Changes to an antibody Fv designed against a Streptomyces STAS domain-containing protein

The target, a STAS domain-containing protein from Streptomyces: MTVPGRGVLRVLRVAGEVDIDTAPVLQFALQQSVADRPHTTVVDLSALVFGDSSTLNALIRAHHRLPALVITGPLRPTVRRLFTLSGLEDFFTTAPDTGTVVKRVTAP

The starting Fv, numbered sequentially along each chain: VH: QVQLQQPGAELVKPGASVRLSCKASGYTFTDYAIYWVRQRPGQGLQSIGGIEIAWDKINFNERFKTKATLTVDKSSSIAYLQLNSLTSEDSAVYYCTREGYERDDTEKEYWGQGTLVTVSA VL: DIQMTQTTSSLSASLGDRVTISCRASQDLIDELNWYQQKPDGTVKLLIYYADNLYSGVSSRFSGSGSGTDYSLTIKNLEQEDIATYFCQQLFRYPYTFGGGTKLEIK

Predicted structure:
């Protein structure tokens, strides 16, 4: 019947480590979402082991270029601390997990 | 053809409250955030706060937390800024803005013409 | 809050001149900065977005430059219609603070 697609939701699952050397991979994935312009882009950080300022900068730029960017967890303590120490814990729209966002944006 | 329509002026008495409207048209209201900016006479621009409407996320300048309340009416595509306990220091032009996401004419940033609020003694 | 400083509050120049308006941030903005023109009638227009991108419909006489904490707006071949106040705004994090403005006058 109706299939959720390009115009509704995109989920980016981020895993492993993101630093200055690997941030271009994240940036490219986010740029694809910017080009396609889904109503909601989820960045699932539940499998992110390590991030730094290059991770945050990519997310800040995407936030300004997307209709809605939602960060989902649960975040590992070191990743949560990255947001806190950078003063960005309240900057992004967040949800507990990707499933919560999927239910919200696909609900009738 | 995106428009943010604001009334031109509001004259109010000290101690009263006023609710400023920003009627959006020409786009899907819930897809874009609305932000409010104040400019007192002879002064610069100052952010008040905004609402990311799709996710009901309110971003507030803490300086205005007790002075102002931000709401929207999604069915009418109207954003509201309510100002409480008005004094002469609240006399200013109040702009609403719709955020932009780059590139597309429908994705651009738009500004209302502003509402001049005058608080007369 | 991120502080935005435009040290020049007023600038006077002649038609045809080239002027540069400076804006300094209290921290790295990663180019998340806009420039606005406010005409004497109060109308506000976006000129430059994300540090150096010319907004659609804006004259190519305007350009933006800079990075990190230091940004500039350049207006070349000044025209009478350029009489306005120019503001920078950071978009790195909320509240999205503005510089104090630079009022441009043509003598």
């Amino acid at each position: 019947m109706t299939v959720p697609g390009r115009g509704v939701l995109r989920v980016l699952r981020v895993a492993g480590e993101v630093d200055i050397d690997t941030a271009p991979v994240l940036q490219f994935a986010l740029q694809q979402s910017v080009a396609d312009r889904p109503h909601t882009t989820v960045v699932d950080l539940s499998a992110l082991v390590f991030g730094d300022s290059s991770t945050l900068n990519a997310l800040i730029r995407a936030h300004h270029r997307l209709p809605a960017l939602v960060i989902t967890g649960p975040l590992r303590p070191t990743v949560r601390r990255l947001f806190t120490l950078s003063g960005l814990e309240d900057f992004f729209t967040t949800a507990p997990d990707t499933g919560t966002v999927v239910k919200r944006v696909t609900a009738p | 053809q995106v428009q943010l329509q604001q009334p031109g002026a509001e004259l109010v008495k000290p101690g009263a409250s006023v609710r400023l409207s920003c009627k959006a048209s020409g786009y899907t209201f819930t897809d874009y955030a609305i932000y409010w900016v104040r400019q007192r006479p002879g002064q610069g621009l100052q952010s008040i706060g905004g609402i990311e409407i799709a996710w009901d996320k309110i971003n507030f300048n803490e300086r205005f937390k007790t002075k102002a309340t931000l709401t929207v009416d999604k069915s009418s595509s109207i954003a509201y800024l309510q100002l409480n306990s008005l004094t002469s220091e609240d006399s200013a032009v109040y702009y609403c803005t719709r955020e932009g996401y780059e590139r597309d004419d429908t994705e651009k940033e738009y500004w209302g013409q502003g509402t001049l609020v005058t608080v007369s003694a | 809050d991120i502080q935005m400083t435009q040290t020049t509050s007023s600038l006077s120049a002649s038609l045809g001149d080239r002027v540069t308006i400076s804006c300094r941030a209290s921290q790295d903005l990663i180019d998340e900065l806009n420039w606005y023109q406010q005409k004497p009638d109060g109308t506000v227009k976006l000129l430059i977005y994300y540090a150096d991108n010319l907004y659609s419909g804006v004259s190519s006489r305007f350009s933006g430059s800079g990075s990190g904490t230091d940004y500039s707006l350049t207006i070349k071949n000044l025209e009478q219609e350029d009489i306005a106040t120019y503001f920078c705004q950071q978009l790195f994090r909320y509240p999205y603070t503005f510089g104090g403005g630079t009022k441009l006058e043509i003598k």

All structures and binding outcomes described here are computed predictions, not measurements.

The first trial is heavy E52S/W55F, in CDR-H2. E52 hydrogen-bonds to target T93, and W55 lies against target V70, T93, V101 and R104. The pair likely makes the Fv a far looser binder than the parent sequence. No reliable binding arrangement emerges. Both side chains shrink, which may leave this surface poorly covered, but their effects cannot be separated.

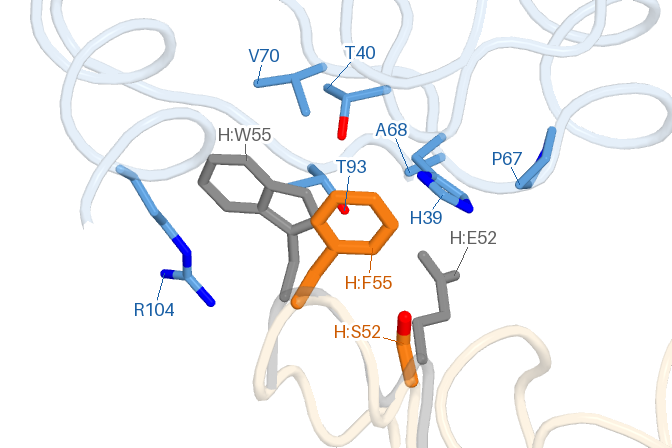
Heavy E52S/W55F overlaid on the parent pose near target V70, T93 and R104, with old side chains gray, new ones orange and target residues blue. Only one of the repeated predictions is pictured each time, with dashes for its possible hydrogen bonds; only those that persist from model to model count as bonds in the text.

Light I30F alters a CDR-L1 residue that rests against target N57 and R61 and hydrogen-bonds to R61 through its backbone. With this change, predicted binding comes out much weaker than for the parent. The model cannot place the variant with confidence, perhaps because a rigid ring is too bulky against this target helix.

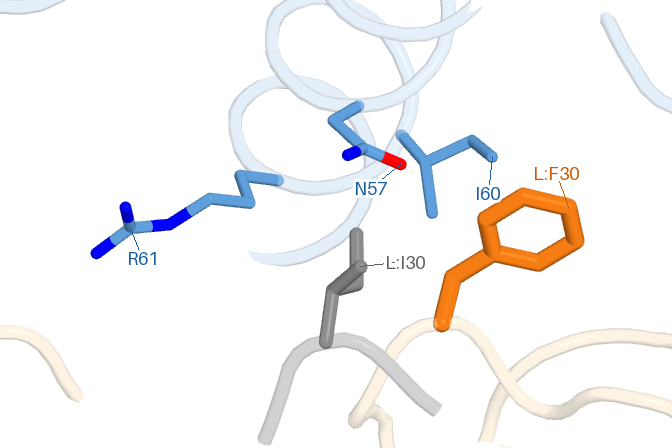
Light I30F beside target N57, I60 and R61.

Heavy Y101S removes a CDR-H3 ring that contacts target R65, L66 and P67. If tested, it should come out ahead of the parent. The serine only grazes target H64 and R65, so its contacts do not explain the gain, though a smaller residue may let the loop settle more easily. This variant becomes the parent.

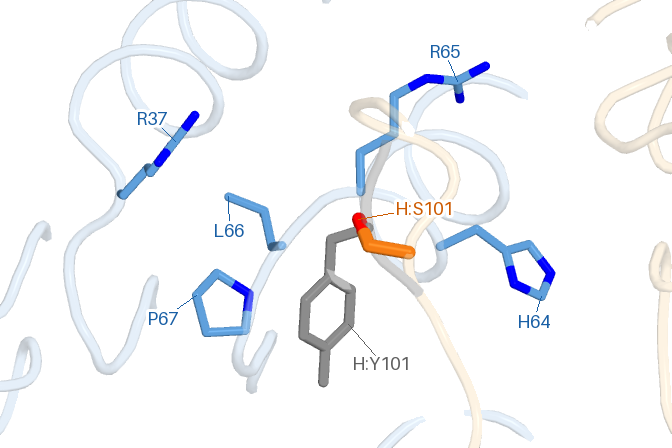
Heavy Y101S near target H64, R65, L66 and P67.

The next trial combines heavy W55K with light R93Q. W55 now also reaches target V105, while R93, in CDR-L3, touches target L88. In this variant, predicted recognition of the target is far poorer than in the parent, and no dependable pose is found. Lysine plausibly suits the valines and the positive target R104 badly, although the light change may contribute.

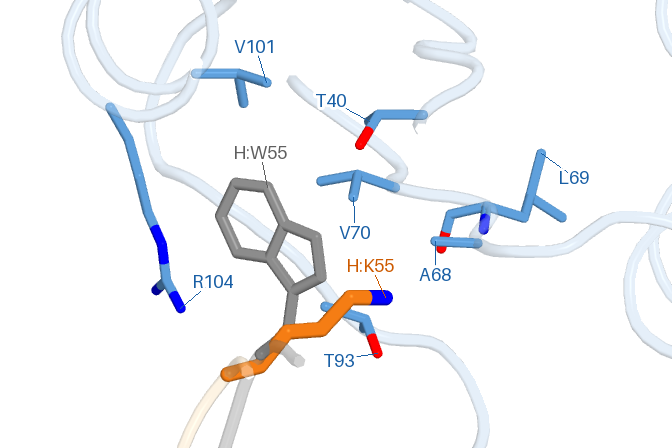
Heavy W55K overlaid on the parent pose near target V70, T93, V101 and R104.

Heavy W55Y/K57Y replaces the same tryptophan and a lysine that hydrogen-bonds to the backbone of target D90 and F91 and contacts F92 and T93. These changes likely make the Fv a much looser binder than the parent. Its placement is uncertain. An aromatic ring alone may not replace the larger indole, and losing the lysine's bonds could add to the cost.

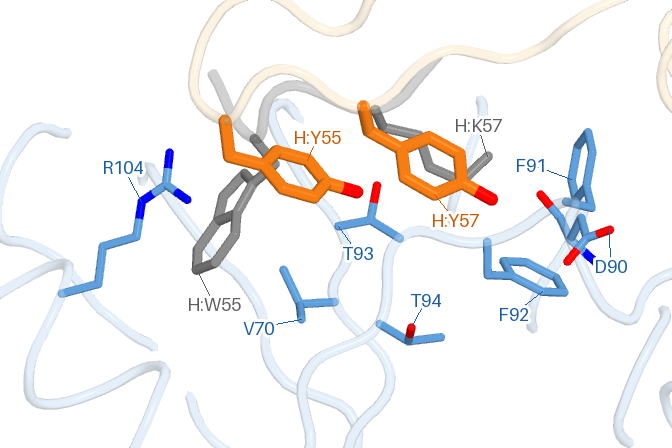
Heavy W55Y/K57Y overlaid on the parent pose near target V70, D90, F91, T93 and R104.

Heavy E99Y with light D31G removes two acids. E99, in CDR-H3, only brushes target H64, and light D31, in CDR-L1, has no persistent target contact. With both changes, computed binding comes out stronger than for the parent. Y99 makes no lasting contact, and G31 just reaches target R61. Elsewhere, heavy D31 gains a salt bridge to target R6 and heavy Y32 a hydrogen bond to target R37, while heavy A54 and K57 lose bonds to target R104 and D90, respectively. The benefit therefore seems indirect, and both changes are carried forward.

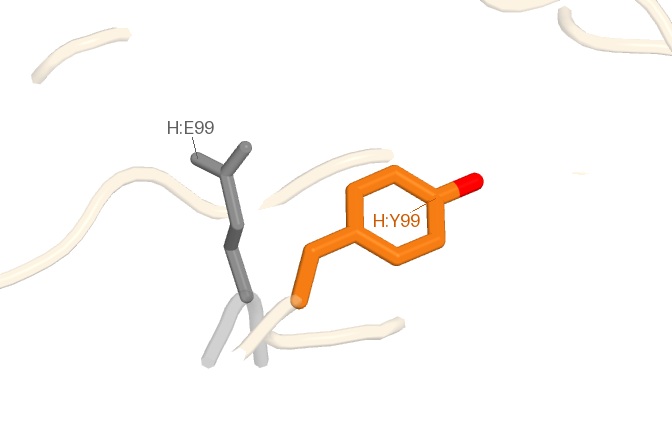
Heavy E99Y, with the old binder overlaid on the new pose and no target residue close enough to show.

In light Y50N/L91P, the CDR-L2 tyrosine being replaced leans on target R61, and the CDR-L3 leucine contacts target H64 and hydrogen-bonds to it through the backbone. If tested, this pair should fall behind the parent. N50 still meets R61 and P91 keeps the bond, but the packing against H64 goes, as do bonds from light Q27 and R93 to the backbone of target S86. Proline may distort the loop, though neither change is tested alone.

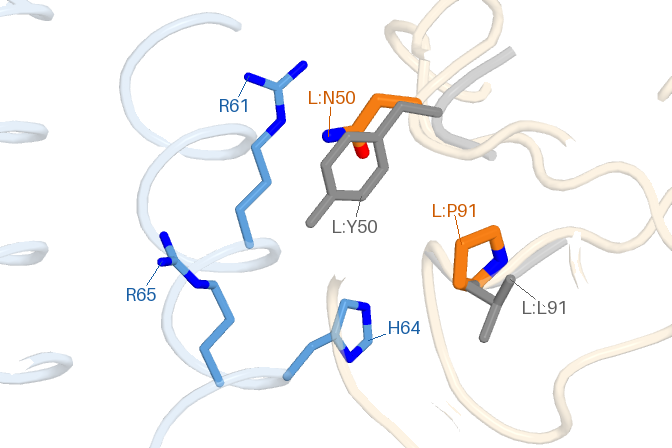
Light Y50N/L91P near target R61, H64 and R65.

Heavy D31R with light Y50R introduces two arginines. D31, in CDR-H1, pairs with target R6 and touches P67, and Y50 lies against target R61. In this variant, modelled recognition is poorer than in the parent. R31 contacts target H39 and P67 and makes a backbone hydrogen bond with R37, but the salt bridge is gone, and R50 sits close to the like-charged R61. Added positive charge probably suits this arginine-rich surface poorly.

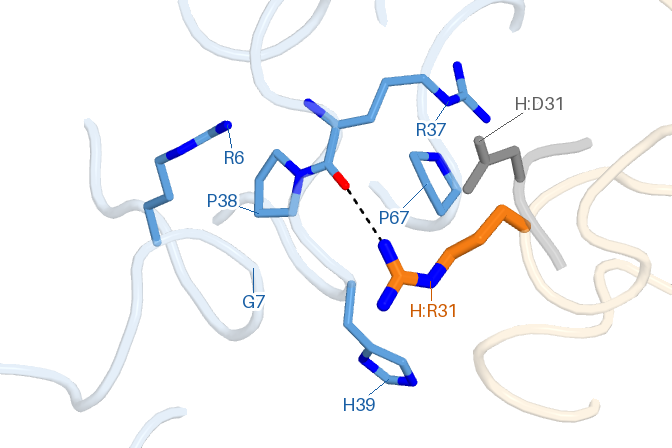
Heavy D31R near target R6, R37, H39 and P67.

The following trial is heavy W55M/E107D. W55 now hydrogen-bonds to target T40 and covers A68 as well as its earlier partners, while E107, in CDR-H3, forms salt bridges with target R37 and R65. The pair likely makes the Fv a far looser binder than the parent. Methionine reaches only A68 and T93, aspartate keeps only the R65 bridge, and heavy E52 and A54 lose bonds to target H63 and H39, respectively. Both replacements appear too small to span the original contacts.

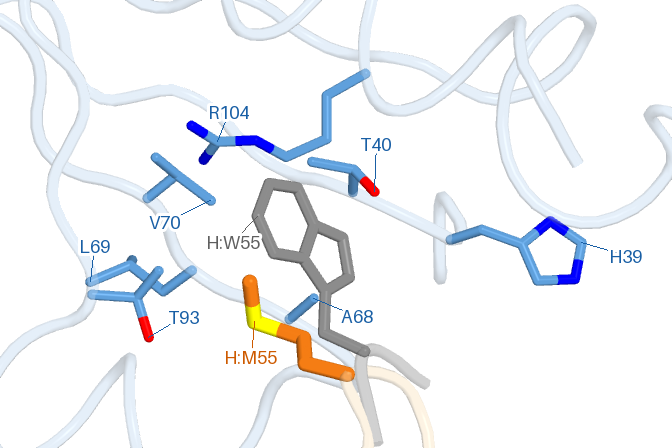
Heavy W55M near target T40, A68, V70, T93 and R104.

Heavy R103D/D104P alters adjacent CDR-H3 residues. R103 presses against target R65 despite their like charges, and D104 has no regular partner. With these changes, predicted binding comes out stronger than for the parent. D103 makes a backbone hydrogen bond with R65, and P104 rests against target Q31. Heavy Y99 now contacts target H64, and heavy Y32 moves from target R37 to R65. Relieved repulsion and a stiffer loop are both plausible causes, and the pair joins the parent sequence.

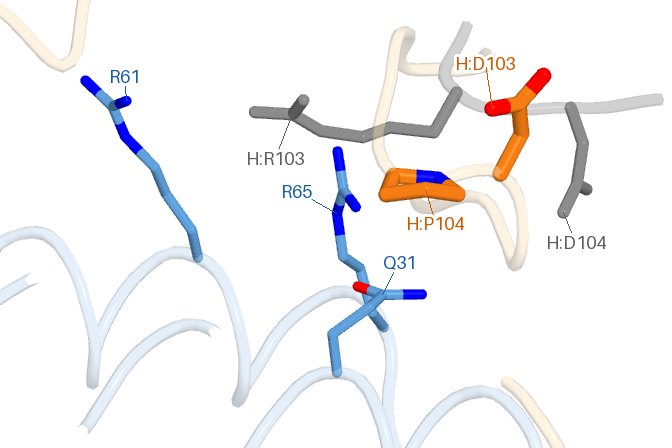
Heavy R103D/D104P near target Q31, R61 and R65.

Heavy S101E is next combined with light E32V. S101 lightly touches target V34 and R65, whereas E32, in CDR-L1, hydrogen-bonds to target N57, contacts I60 and forms a salt bridge with R61. If tested, the variant should come out about level with the parent. E101 gains salt bridges to target R37 and R65, but V32 keeps only the I60 contact and heavy D103 loses its bond to R65. Gains and losses may cancel, and the parent is retained.

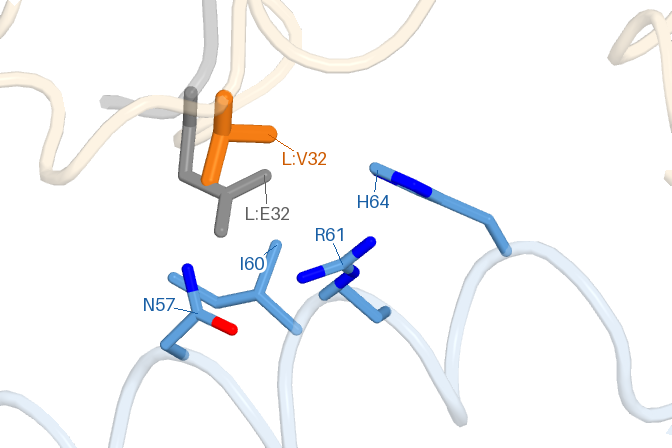
Light E32V near target N57, I60, R61 and H64.

Heavy D103R/E107L replaces two acids that engage target R65, D103 by a backbone hydrogen bond and E107 by a salt bridge. In this variant, predicted recognition is far poorer than in the parent, with no trustworthy pose. Earlier parents accommodated R103 alongside E107, so restoring the arginine while removing that acid may leave the repulsion from R65 unbalanced.

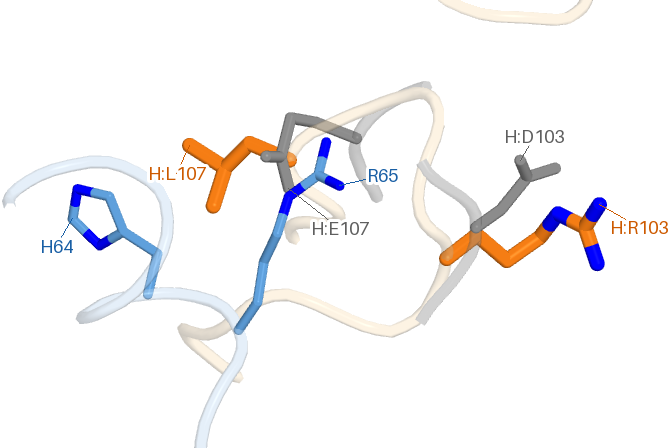
Heavy D103R/E107L overlaid on the parent pose near target H64 and R65.

Heavy P104K/E107P replaces the proline against target Q31 and the glutamate paired with target R65. These changes likely make the Fv a looser binder than the parent. K104 only skims Q31 and R65, P107 has no stable contact, and heavy D103 and T106 lose their backbone hydrogen bonds with R65. The loop probably loses both the charge and the shape that suit this arginine.

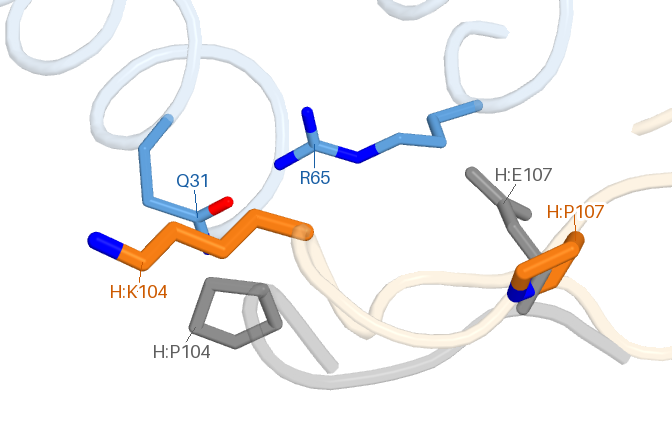
Heavy P104K/E107P near target Q31 and R65.

Heavy E107D with light L91Y alters the same salt bridge and the leucine against target H64. With this pair, computed binding comes out much weaker than for the parent. Y91 keeps the H64 contacts, but D107 switches to target R37 and the Fv shifts, costing heavy D31 its salt bridge to R37 and heavy Y32 its contact with R65. Either the shorter acid or the larger ring could drive the movement.

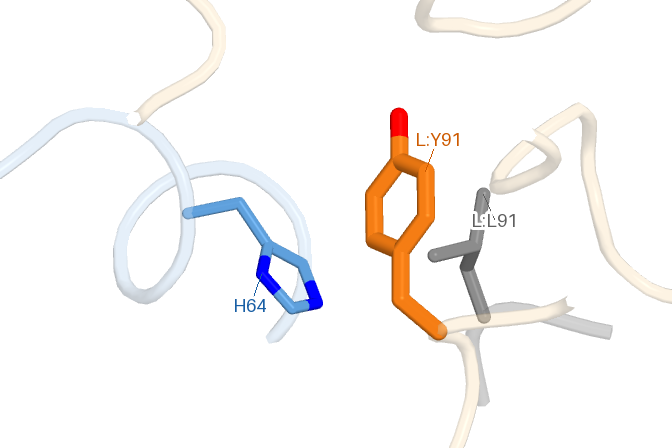
Light L91Y beside target H64.

Heavy A54L with light Y96L introduces two leucines. A54, in CDR-H2, fits against target H39 and P67 and makes a backbone hydrogen bond with H39, while Y96, in CDR-L3, contacts target H64. If tested, this variant should fall far behind the parent. The Fv again shifts, the L54 backbone bonds to target R104 instead, and L96 loses steady contact. Crowding at position 54 and loss of the ring at 96 are both possible causes.

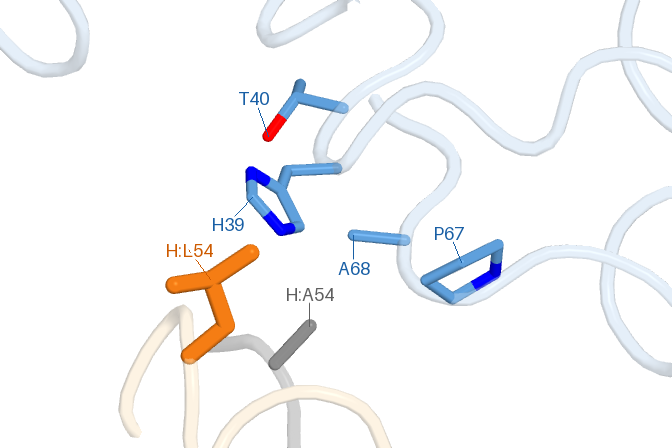
Heavy A54L near target H39, T40, P67 and A68.

The best design overall carries heavy E99Y/Y101S/R103D/D104P and light D31G. It has a confidently modelled interface and is predicted to bind far better than the starting Fv.

Its sequence is: VH: QVQLQQPGAELVKPGASVRLSCKASGYTFTDYAIYWVRQRPGQGLQSIGGIEIAWDKINFNERFKTKATLTVDKSSSIAYLQLNSLTSEDSAVYYCTRYGSEDPDTEKEYWGQGTLVTVSA VL: DIQMTQTTSSLSASLGDRVTISCRASQDLIGELNWYQQKPDGTVKLLIYYADNLYSGVSSRFSGSGSGTDYSLTIKNLEQEDIATYFCQQLFRYPYTFGGGTKLEIK

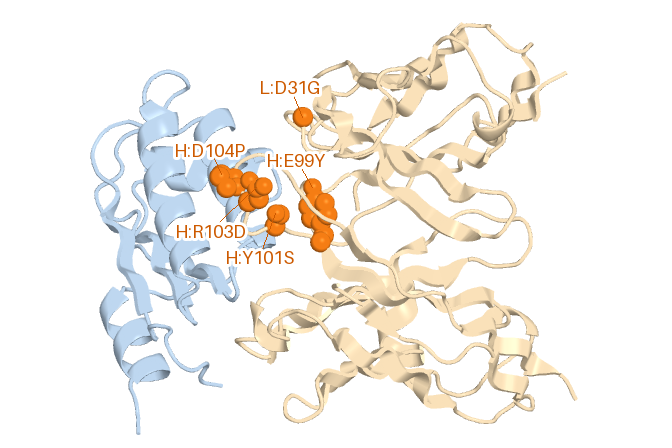
The final complex, with the target pale blue, the binder pale orange and side chains that differ from the start as orange spheres.

The predictions favor a binder that meets the target's arginines with acids: heavy D31 for R6 and R37, heavy E102 for R37, heavy E107 for R65, and light E32 for R61, although losing the last appears tolerable when heavy E101 is added. They also favor heavy D103 and P104 together, and serine over tyrosine at heavy 101.

Heavy W55 appears to anchor the Fv on the target patch from T40 and V70 to V105, flanked by a small heavy A54 and hydrogen-bonding heavy E52 and K57. Every variant lacking the tryptophan is predicted to be far worse, though each carries a second change. On the light chain, the models favor isoleucine over phenylalanine at 30, and, on evidence from paired changes, keeping Y50 against target R61 and L91 and Y96 against target H64. They argue against extra bulk at these close fits, shortening or removing heavy E107, and placing positive charge beside the target's arginines.